Interviewer: What surface of the target does this binder cover?

Designer: A largely hydrophobic face formed by strands of a cupin barrel protein from Phytohabitans flavus, together with the loops at its rim. The structures and outcomes we discuss all come from computation, not from experiment.

Interviewer: The target sequence is: MVKSEEQTRPVRLDGWRDASLTRIAELPVGVSVVLYEVQPGGCMRLSGQEDHEALMVLAGSGWVEADDGDRQPVGSGHRVSVRPDDSVTIGTERGLALLSIFGGWMLPE

The starting minibinder is: SSEEQRKQLKAALVRIVPRVFRRQGLSERPEISEEEVEKIRSPDDLLDVVARELQRARVRKMAEKER

Structure prediction before any mutation:
Amino acid sequence: MVKSEEQTRPVRLDGWRDASLTRIAELPVGVSVVLYEVQPGGCMRLSGQEDHEALMVLAGSGWVEADDGDRQPVGSGHRVSVRPDDSVTIGTERGLALLSIFGGWMLPE
Amino acid sequence: SSEEQRKQLKAALVRIVPRVFRRQGLSERPEISEEEVEKIRSPDDLLDVVARELQRARVRKMAEKER
């Protein structure tokens, strides 16, 4: 049986520092599942997304900062919701891992 | 059909959870029932399943260390 794993790649974008992306899966109906890993002292920025992005902190701790500058602590189990017209920055002092689900989501009933 | 989409979603979840667990240093296998998969209607529902399985694995690991 052939193993297929997505490679972890550093993210080279404005607002990203010491953070990487791993694509975990593509789900039916065009939804992607991605793992973000932010190293100590690093950050990531989500802006200009085409779709709503739902994130959950898997491990570690950090902060999320919205456009208006409010910074809120986040830790394991916390959820972050980013609308397409929103921008947020997520950072950490000791390391942070987040699972992200984004794309169109509609399951027929 | 909705049955085919549910089957594909279950198969994807079975792949997702072990990859997430491996990244978190956990080796537990997920216990996700067909009924739970059928109830997933949104990204938040999917995250709930992952969160529950992750918490279950961590609690089990902590209990093993205390023995």

How do they fit together?

Designer: The binder's first helix lies across the target's Ile24, Leu27, Val33, Leu58 and Leu99. Its third helix covers Met56, Leu99 and Ile101 and forms a salt bridge with Arg79, while the loop before that helix meets the target's Trp105. Each round makes one substitution in the template, meaning the best design so far.

Interviewer: Take Val20Pro. In the first helix, the binder's Val20 rests against the target's Leu58 and Leu99. Should I prioritize this substitution?

Designer: No, predicted binding falls, and the variant has no reliable docked position. Proline lacks the backbone NH that a helix uses for hydrogen bonding, so it probably distorts this segment where it meets the hydrophobic face.

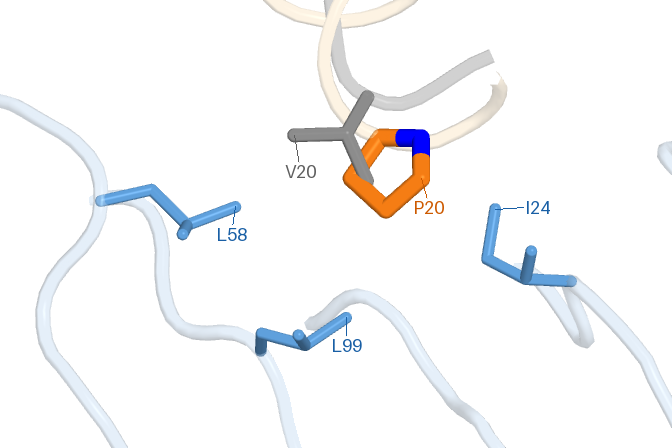
Val20Pro near the target's Ile24, Leu58 and Leu99, with the old side chain gray, the new one orange and target residues blue. These views use one predicted model apiece and draw its polar contacts as dashes; the discussion ignores those that don't recur across predictions.

Interviewer: In the third helix, Arg58 hydrogen-bonds to the target's Ser76 and the backbone of its Leu58. How does Arg58Met compare with the template?

Designer: It is predicted to bind more weakly, and its placement is uncertain. Methionine is long and flexible, but its side chain cannot donate hydrogen bonds, which may leave this edge of the interface unsecured.

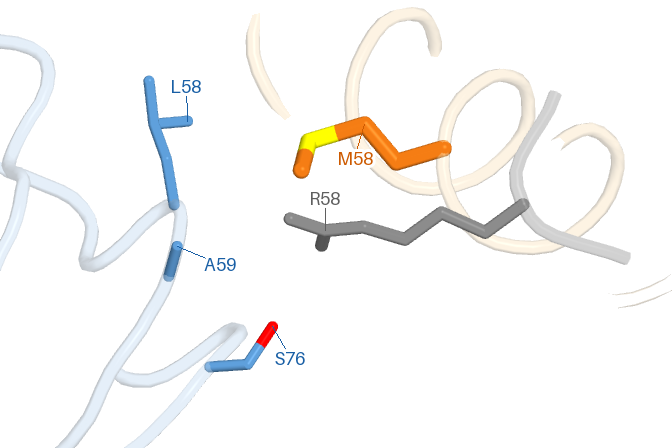
Arg58Met beside the target's Leu58, Ala59 and Ser76.

Interviewer: Leu46, in the same helix, leans on the target's Ile101 and Trp105. Does Leu46Pro make the binder less effective?

Designer: Yes, less effective in the prediction, with no convincing bound arrangement. Proline offers less hydrophobic reach and probably strains the helix as well.

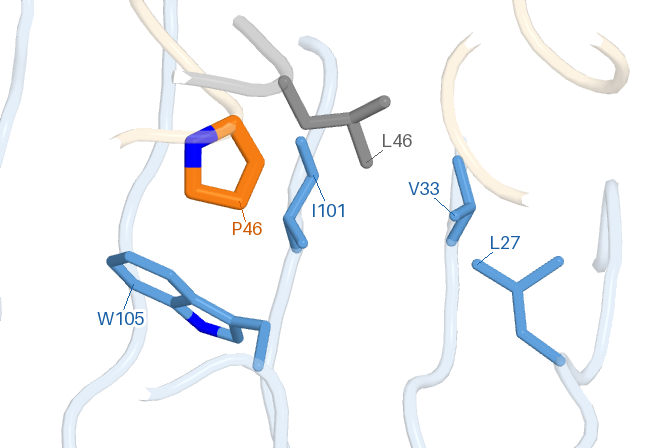
Leu46Pro with the target's Leu27, Val33, Ile101 and Trp105.

Interviewer: Ser42, in the loop just before that helix, only grazes the target's Trp105. How would you classify the effect of Ser42Ile?

Designer: Predicted binding is sharply decreased, and the binder no longer docks convincingly. So faint an original contact hardly explains that. Perhaps isoleucine, which branches close to the backbone, suits the turn into the helix poorly.

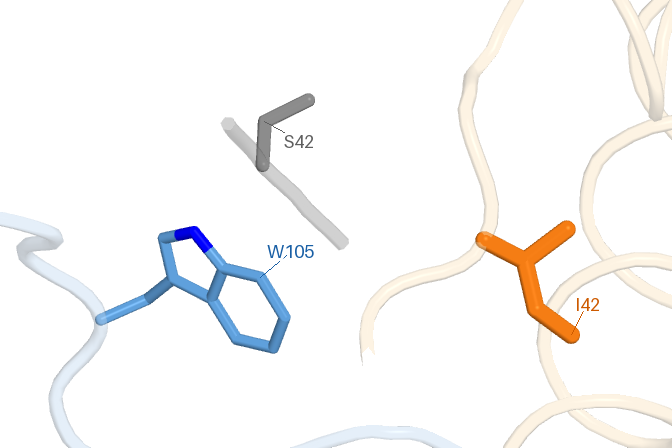
Ser42Ile, laid onto the earlier design's pose, beside the target's Trp105.

Interviewer: Pro43 begins the third helix and sits against the target's Ile101 and Trp105. Is Pro43Met worth prioritizing?

Designer: No, binding is expected to fall, and the pose becomes doubtful. Proline is well suited to the start of a helix, and its compact ring may position the backbone in a way that flexible methionine cannot.

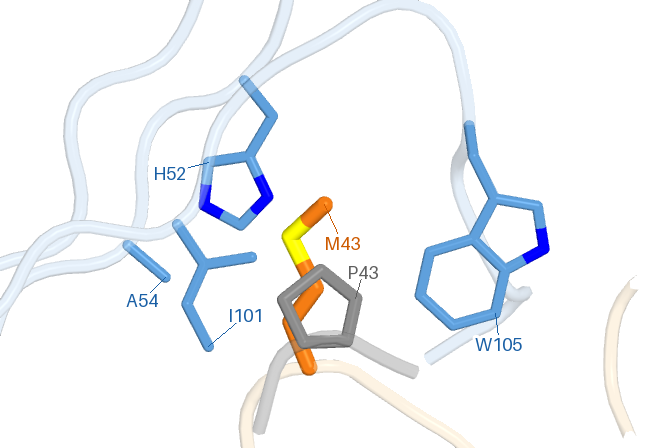
Pro43Met among the target's His52, Ala54, Ile101 and Trp105.

Interviewer: Near the binder's N-terminus, Ser2 brushes the target's Pro108. How does the Ser2Ala variant bind?

Designer: About as well as the template, by prediction. Alanine settles against Pro108, but a small contact at the end of a helix probably adds little. We keep serine.

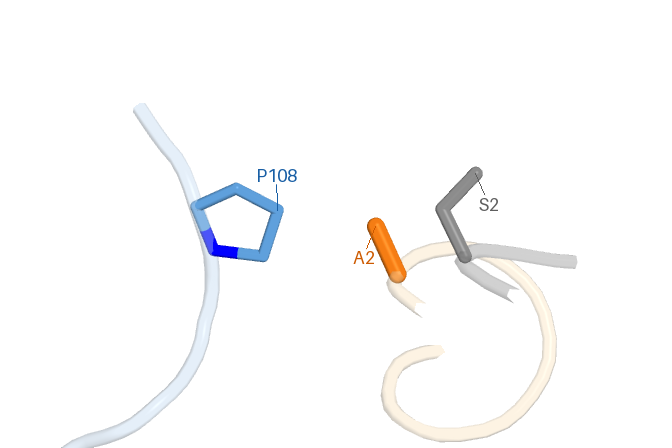
Ser2Ala next to the target's Pro108.

Interviewer: Arg19, in the first helix, lies against the target's Ile24 and hydrogen-bonds to its backbone. Does Arg19Glu weaken the binder?

Designer: No, it is modelled as about equally effective. Glutamate keeps the Ile24 packing, but loses the hydrogen bond and sits near the like-charged Glu6 of the target. The binder's Arg23 also loses its bond to the target's Thr8. These polar contacts apparently matter little, perhaps because water can replace them.

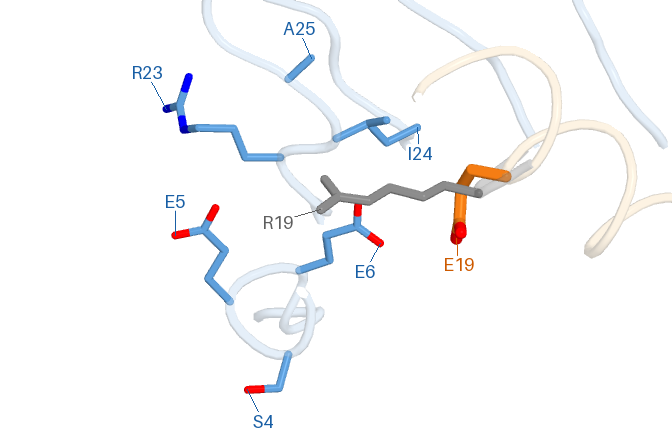
Arg19Glu near the target's Glu5, Glu6, Ile24 and Ala25.

Interviewer: Earlier in that helix, Gln8 touches the target's Pro28. With Gln8Ser, is binding increased, decreased or unchanged?

Designer: Essentially unchanged in the prediction. Serine still reaches Pro28, so glutamine's extra length seems unnecessary.

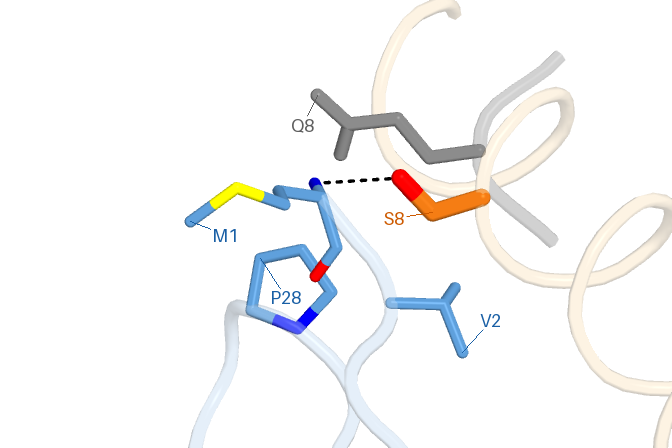
Gln8Ser with the target's Met1, Val2 and Pro28.

Interviewer: Back to Ser42 and its faint contact with the target's Trp105. Should Ser42Arg be a priority?

Designer: Not particularly, since predicted binding stays about level. Arginine lies against Trp105, while the binder's Leu46 loses contact with that ring, so the changes may cancel. Serine is evidently replaceable here, which suggests that isoleucine's trouble is its branching or hydrophobicity rather than its size.

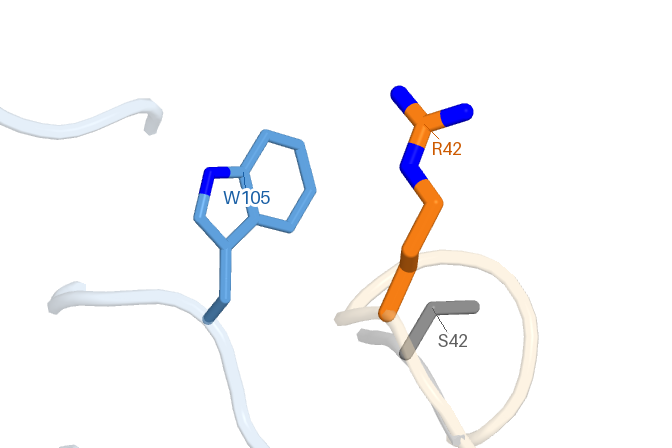
Ser42Arg beside the target's Trp105.

Interviewer: Arg15, in the first helix, just skims the target's Ala25 and Glu26. How does Arg15Phe compare?

Designer: It is expected to bind much as the template does. The ring meets the target's Ser4 and Ala25, but these small residues probably bury little of it.

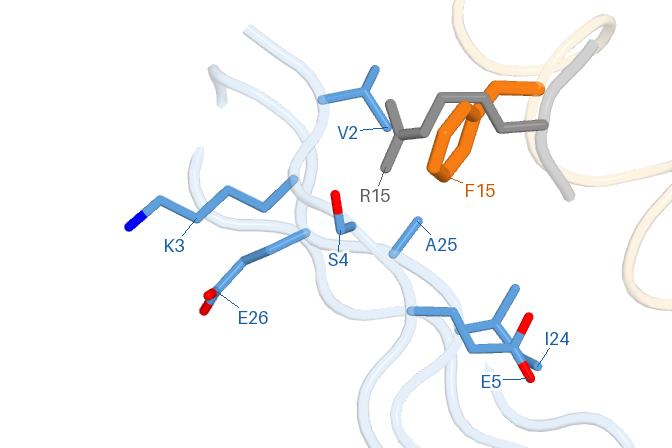
Arg15Phe near the target's Ser4, Ala25 and Glu26.

Interviewer: In the loop, Ile40 nestles against the target's Trp105. Does Ile40Tyr cost anything?

Designer: Yes, it is predicted to be less effective, and no dependable pose emerges. Pairing aromatic rings can be favorable, but tyrosine may be too bulky for the space isoleucine fills. The template is still the starting design.

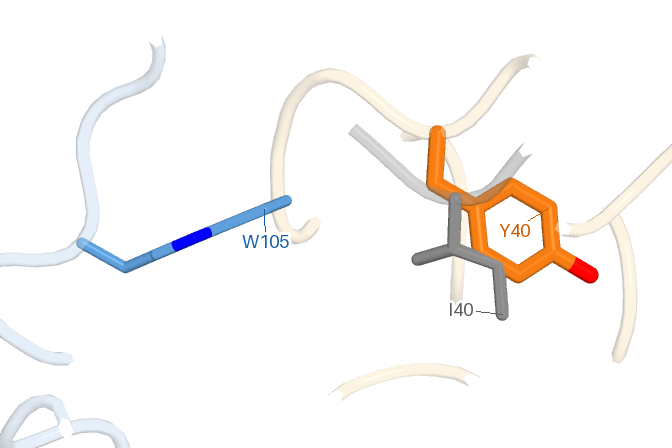
Ile40Tyr next to the target's Trp105.

Interviewer: Asp44, early in the third helix, makes only glancing contact with the target's Ala54 and Arg79. How do you classify Asp44Glu?

Designer: Predicted binding is increased. Glutamate carries the same charge on a side chain one carbon longer, and it hydrogen-bonds to the target's His52. That extra reach is the likely benefit, and this variant becomes the template.

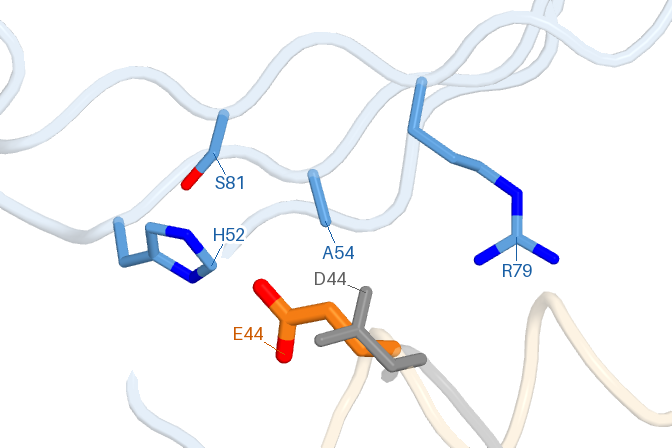
Asp44Glu with the target's His52, Ala54, Arg79 and Ser81.

Interviewer: Next door is Pro43 again, resting on the target's Ile101 and Trp105. Would you prioritize Pro43His?

Designer: No, modelled binding falls. Histidine keeps both contacts, adds the target's Ala54, and hydrogen-bonds to the backbone of its His52 and Gly103, so the contacts don't explain the loss. As with methionine, I suspect the helix misses proline's rigidity. We keep proline.

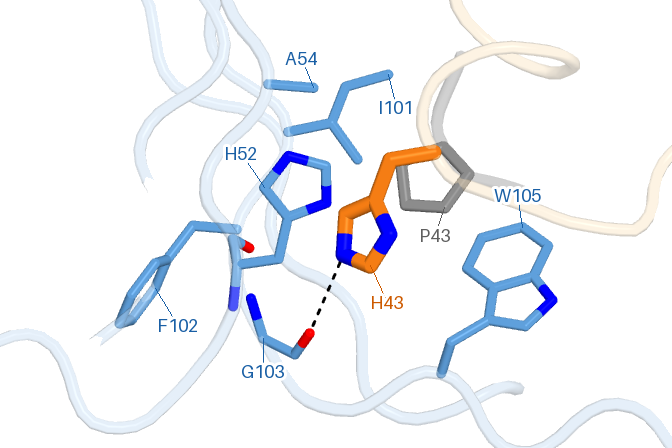
Pro43His among the target's His52, Ala54, Ile101, Gly103 and Trp105.

Interviewer: The binder's Arg23, in the first helix, touches the target's Leu35, hydrogen-bonds to Thr8 and forms a salt bridge with Glu37. How does Arg23Tyr compare with the template?

Designer: It is predicted to bind more tightly and becomes the new template. Tyrosine fits against the target's Leu35, Glu37, Leu58, Ala59 and Ala97, and hydrogen-bonds to Glu37. A ring with a polar tip probably suits this hydrophobic patch with its acidic edge.

Other contacts shift too, and may contribute. The binder's Leu9 takes over from Ile16 in touching the target's Leu27, and its Arg19 gains a salt bridge with Glu6. The hydrogen bond to the backbone of the target's Leu58 passes from the binder's Arg58 to its Gln24.

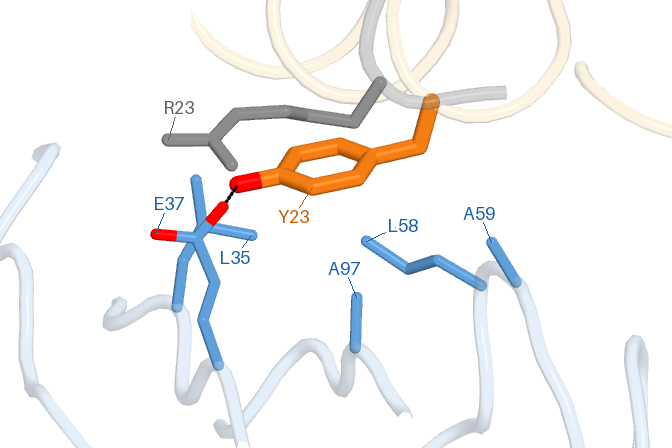
Arg23Tyr, with the old binder laid onto the new pose, among the target's Leu35, Glu37, Leu58, Ala59 and Ala97.

Interviewer: So Gln24 now bonds to that backbone, and it also hydrogen-bonds to the target's Ser76. Does Gln24Met make the binder less effective?

Designer: Yes, according to the prediction. Methionine touches the target's Leu58 but gives up both hydrogen bonds. The binder's Tyr23 loses contact with Leu58, its Ile16 with Ile24, and Ala12 replaces Leu9 against the target's Leu27. As with Arg58Met, this edge seems to need a polar partner, so glutamine stays.

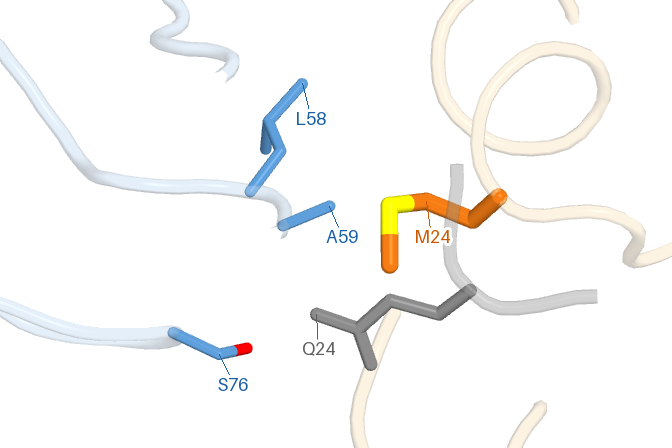
Gln24Met beside the target's Leu58, Ala59 and Ser76.

Interviewer: Return to Leu46, against the target's Ile101 and Trp105. Which way does Leu46Ile move binding?

Designer: Predicted binding is increased, and we carry it forward. Isoleucine touches the same residues, so the contacts alone give no reason. Its shape may fit more snugly, while preserving the bulk and backbone hydrogen bonding that proline removes.

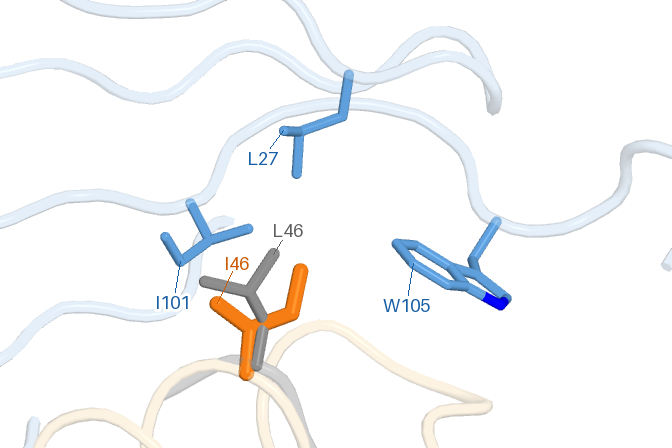
Leu46Ile with the target's Leu27, Ile101 and Trp105.

Interviewer: In this template, Ser2 has no lasting contact with the target. Should I prioritize Ser2Arg?

Designer: There is no particular reason to, as expected binding hardly moves. Arginine lies along the target's Pro108 and Glu109 and hydrogen-bonds to the Glu109 backbone, while the binder's Arg41 gains a salt bridge with Glu109. These contacts involve chain ends, which may be too mobile to help. Serine stays.

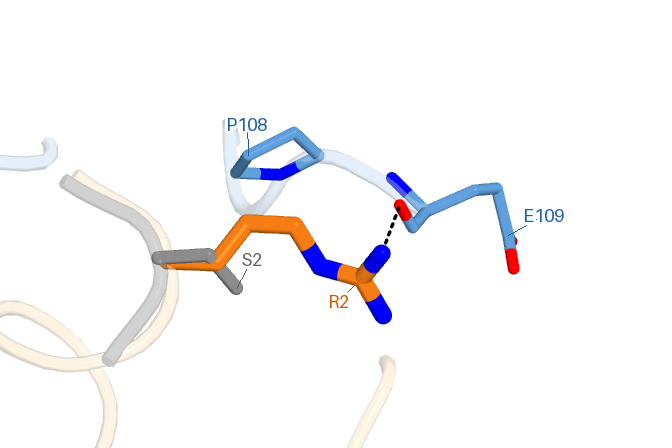
Ser2Arg next to the target's Pro108 and Glu109.

Interviewer: Ala51, in the third helix, now only just reaches the target's Met56. How does the Ala51Gln variant bind?

Designer: Much like the template, in the model, so it isn't kept. Glutamine rests on Met56 and hydrogen-bonds to the target's Arg79 and the backbone of its Gly77. Immobilizing a flexible side chain and displacing water may offset those gains.

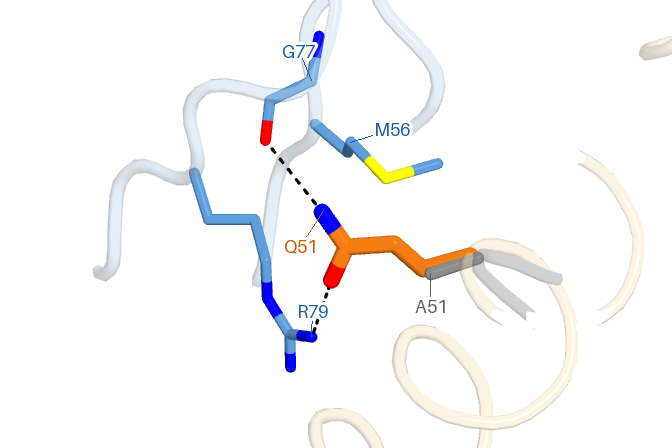
Ala51Gln with the target's Met56, Gly77 and Arg79.

Interviewer: Which design is best overall?

Designer: The one combining Asp44Glu, Arg23Tyr and Leu46Ile. It is predicted to bind far better than the starting design, with a confidently modelled interface. In that model, its Glu44 rests against the target's His52 and makes a backbone hydrogen bond with Arg79.

Its sequence is: SSEEQRKQLKAALVRIVPRVFRYQGLSERPEISEEEVEKIRSPEDILDVVARELQRARVRKMAEKER

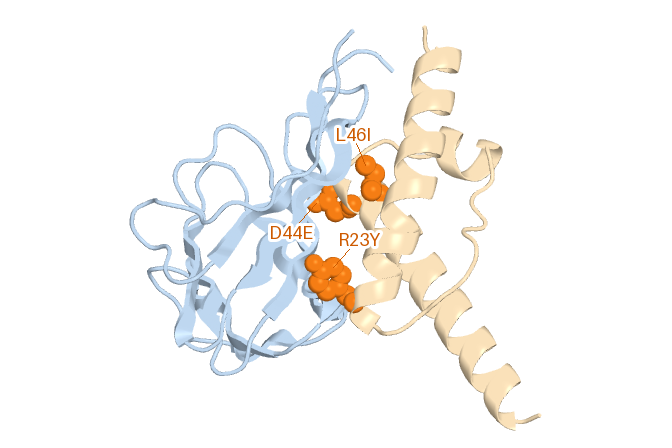
The final complex, with the target pale blue, the binder pale orange and the side chains that differ from the start as orange spheres.

Interviewer: What does this target want from a binder?

Designer: The predictions favor a hydrophobic center with polar partners at its rim. The binder's Ile16, Val20, Leu47 and Val50 cover the strand face, though only Val20 is probed here. Around the target's Trp105, they favor isoleucine at binder positions 40 and 46, and proline at 43.

At binder position 23, they favor tyrosine, which covers hydrophobic surface while bonding to the target's Glu37. Position 24 does best with a polar side chain that reaches the target's Ser76 and Leu58 backbone, and position 44 with a glutamate long enough to meet His52. The binder's Asp48 keeps its salt bridge with Arg79, though it goes untested.

They argue against proline within the helices, isoleucine at 42, tyrosine at 40, and methionine in place of the hydrogen-bonding residues at 24 and 58. Binder positions 2, 8, 15, 19 and 51 tolerate the substitutions tried, but even added contacts there bring no clear predicted gain.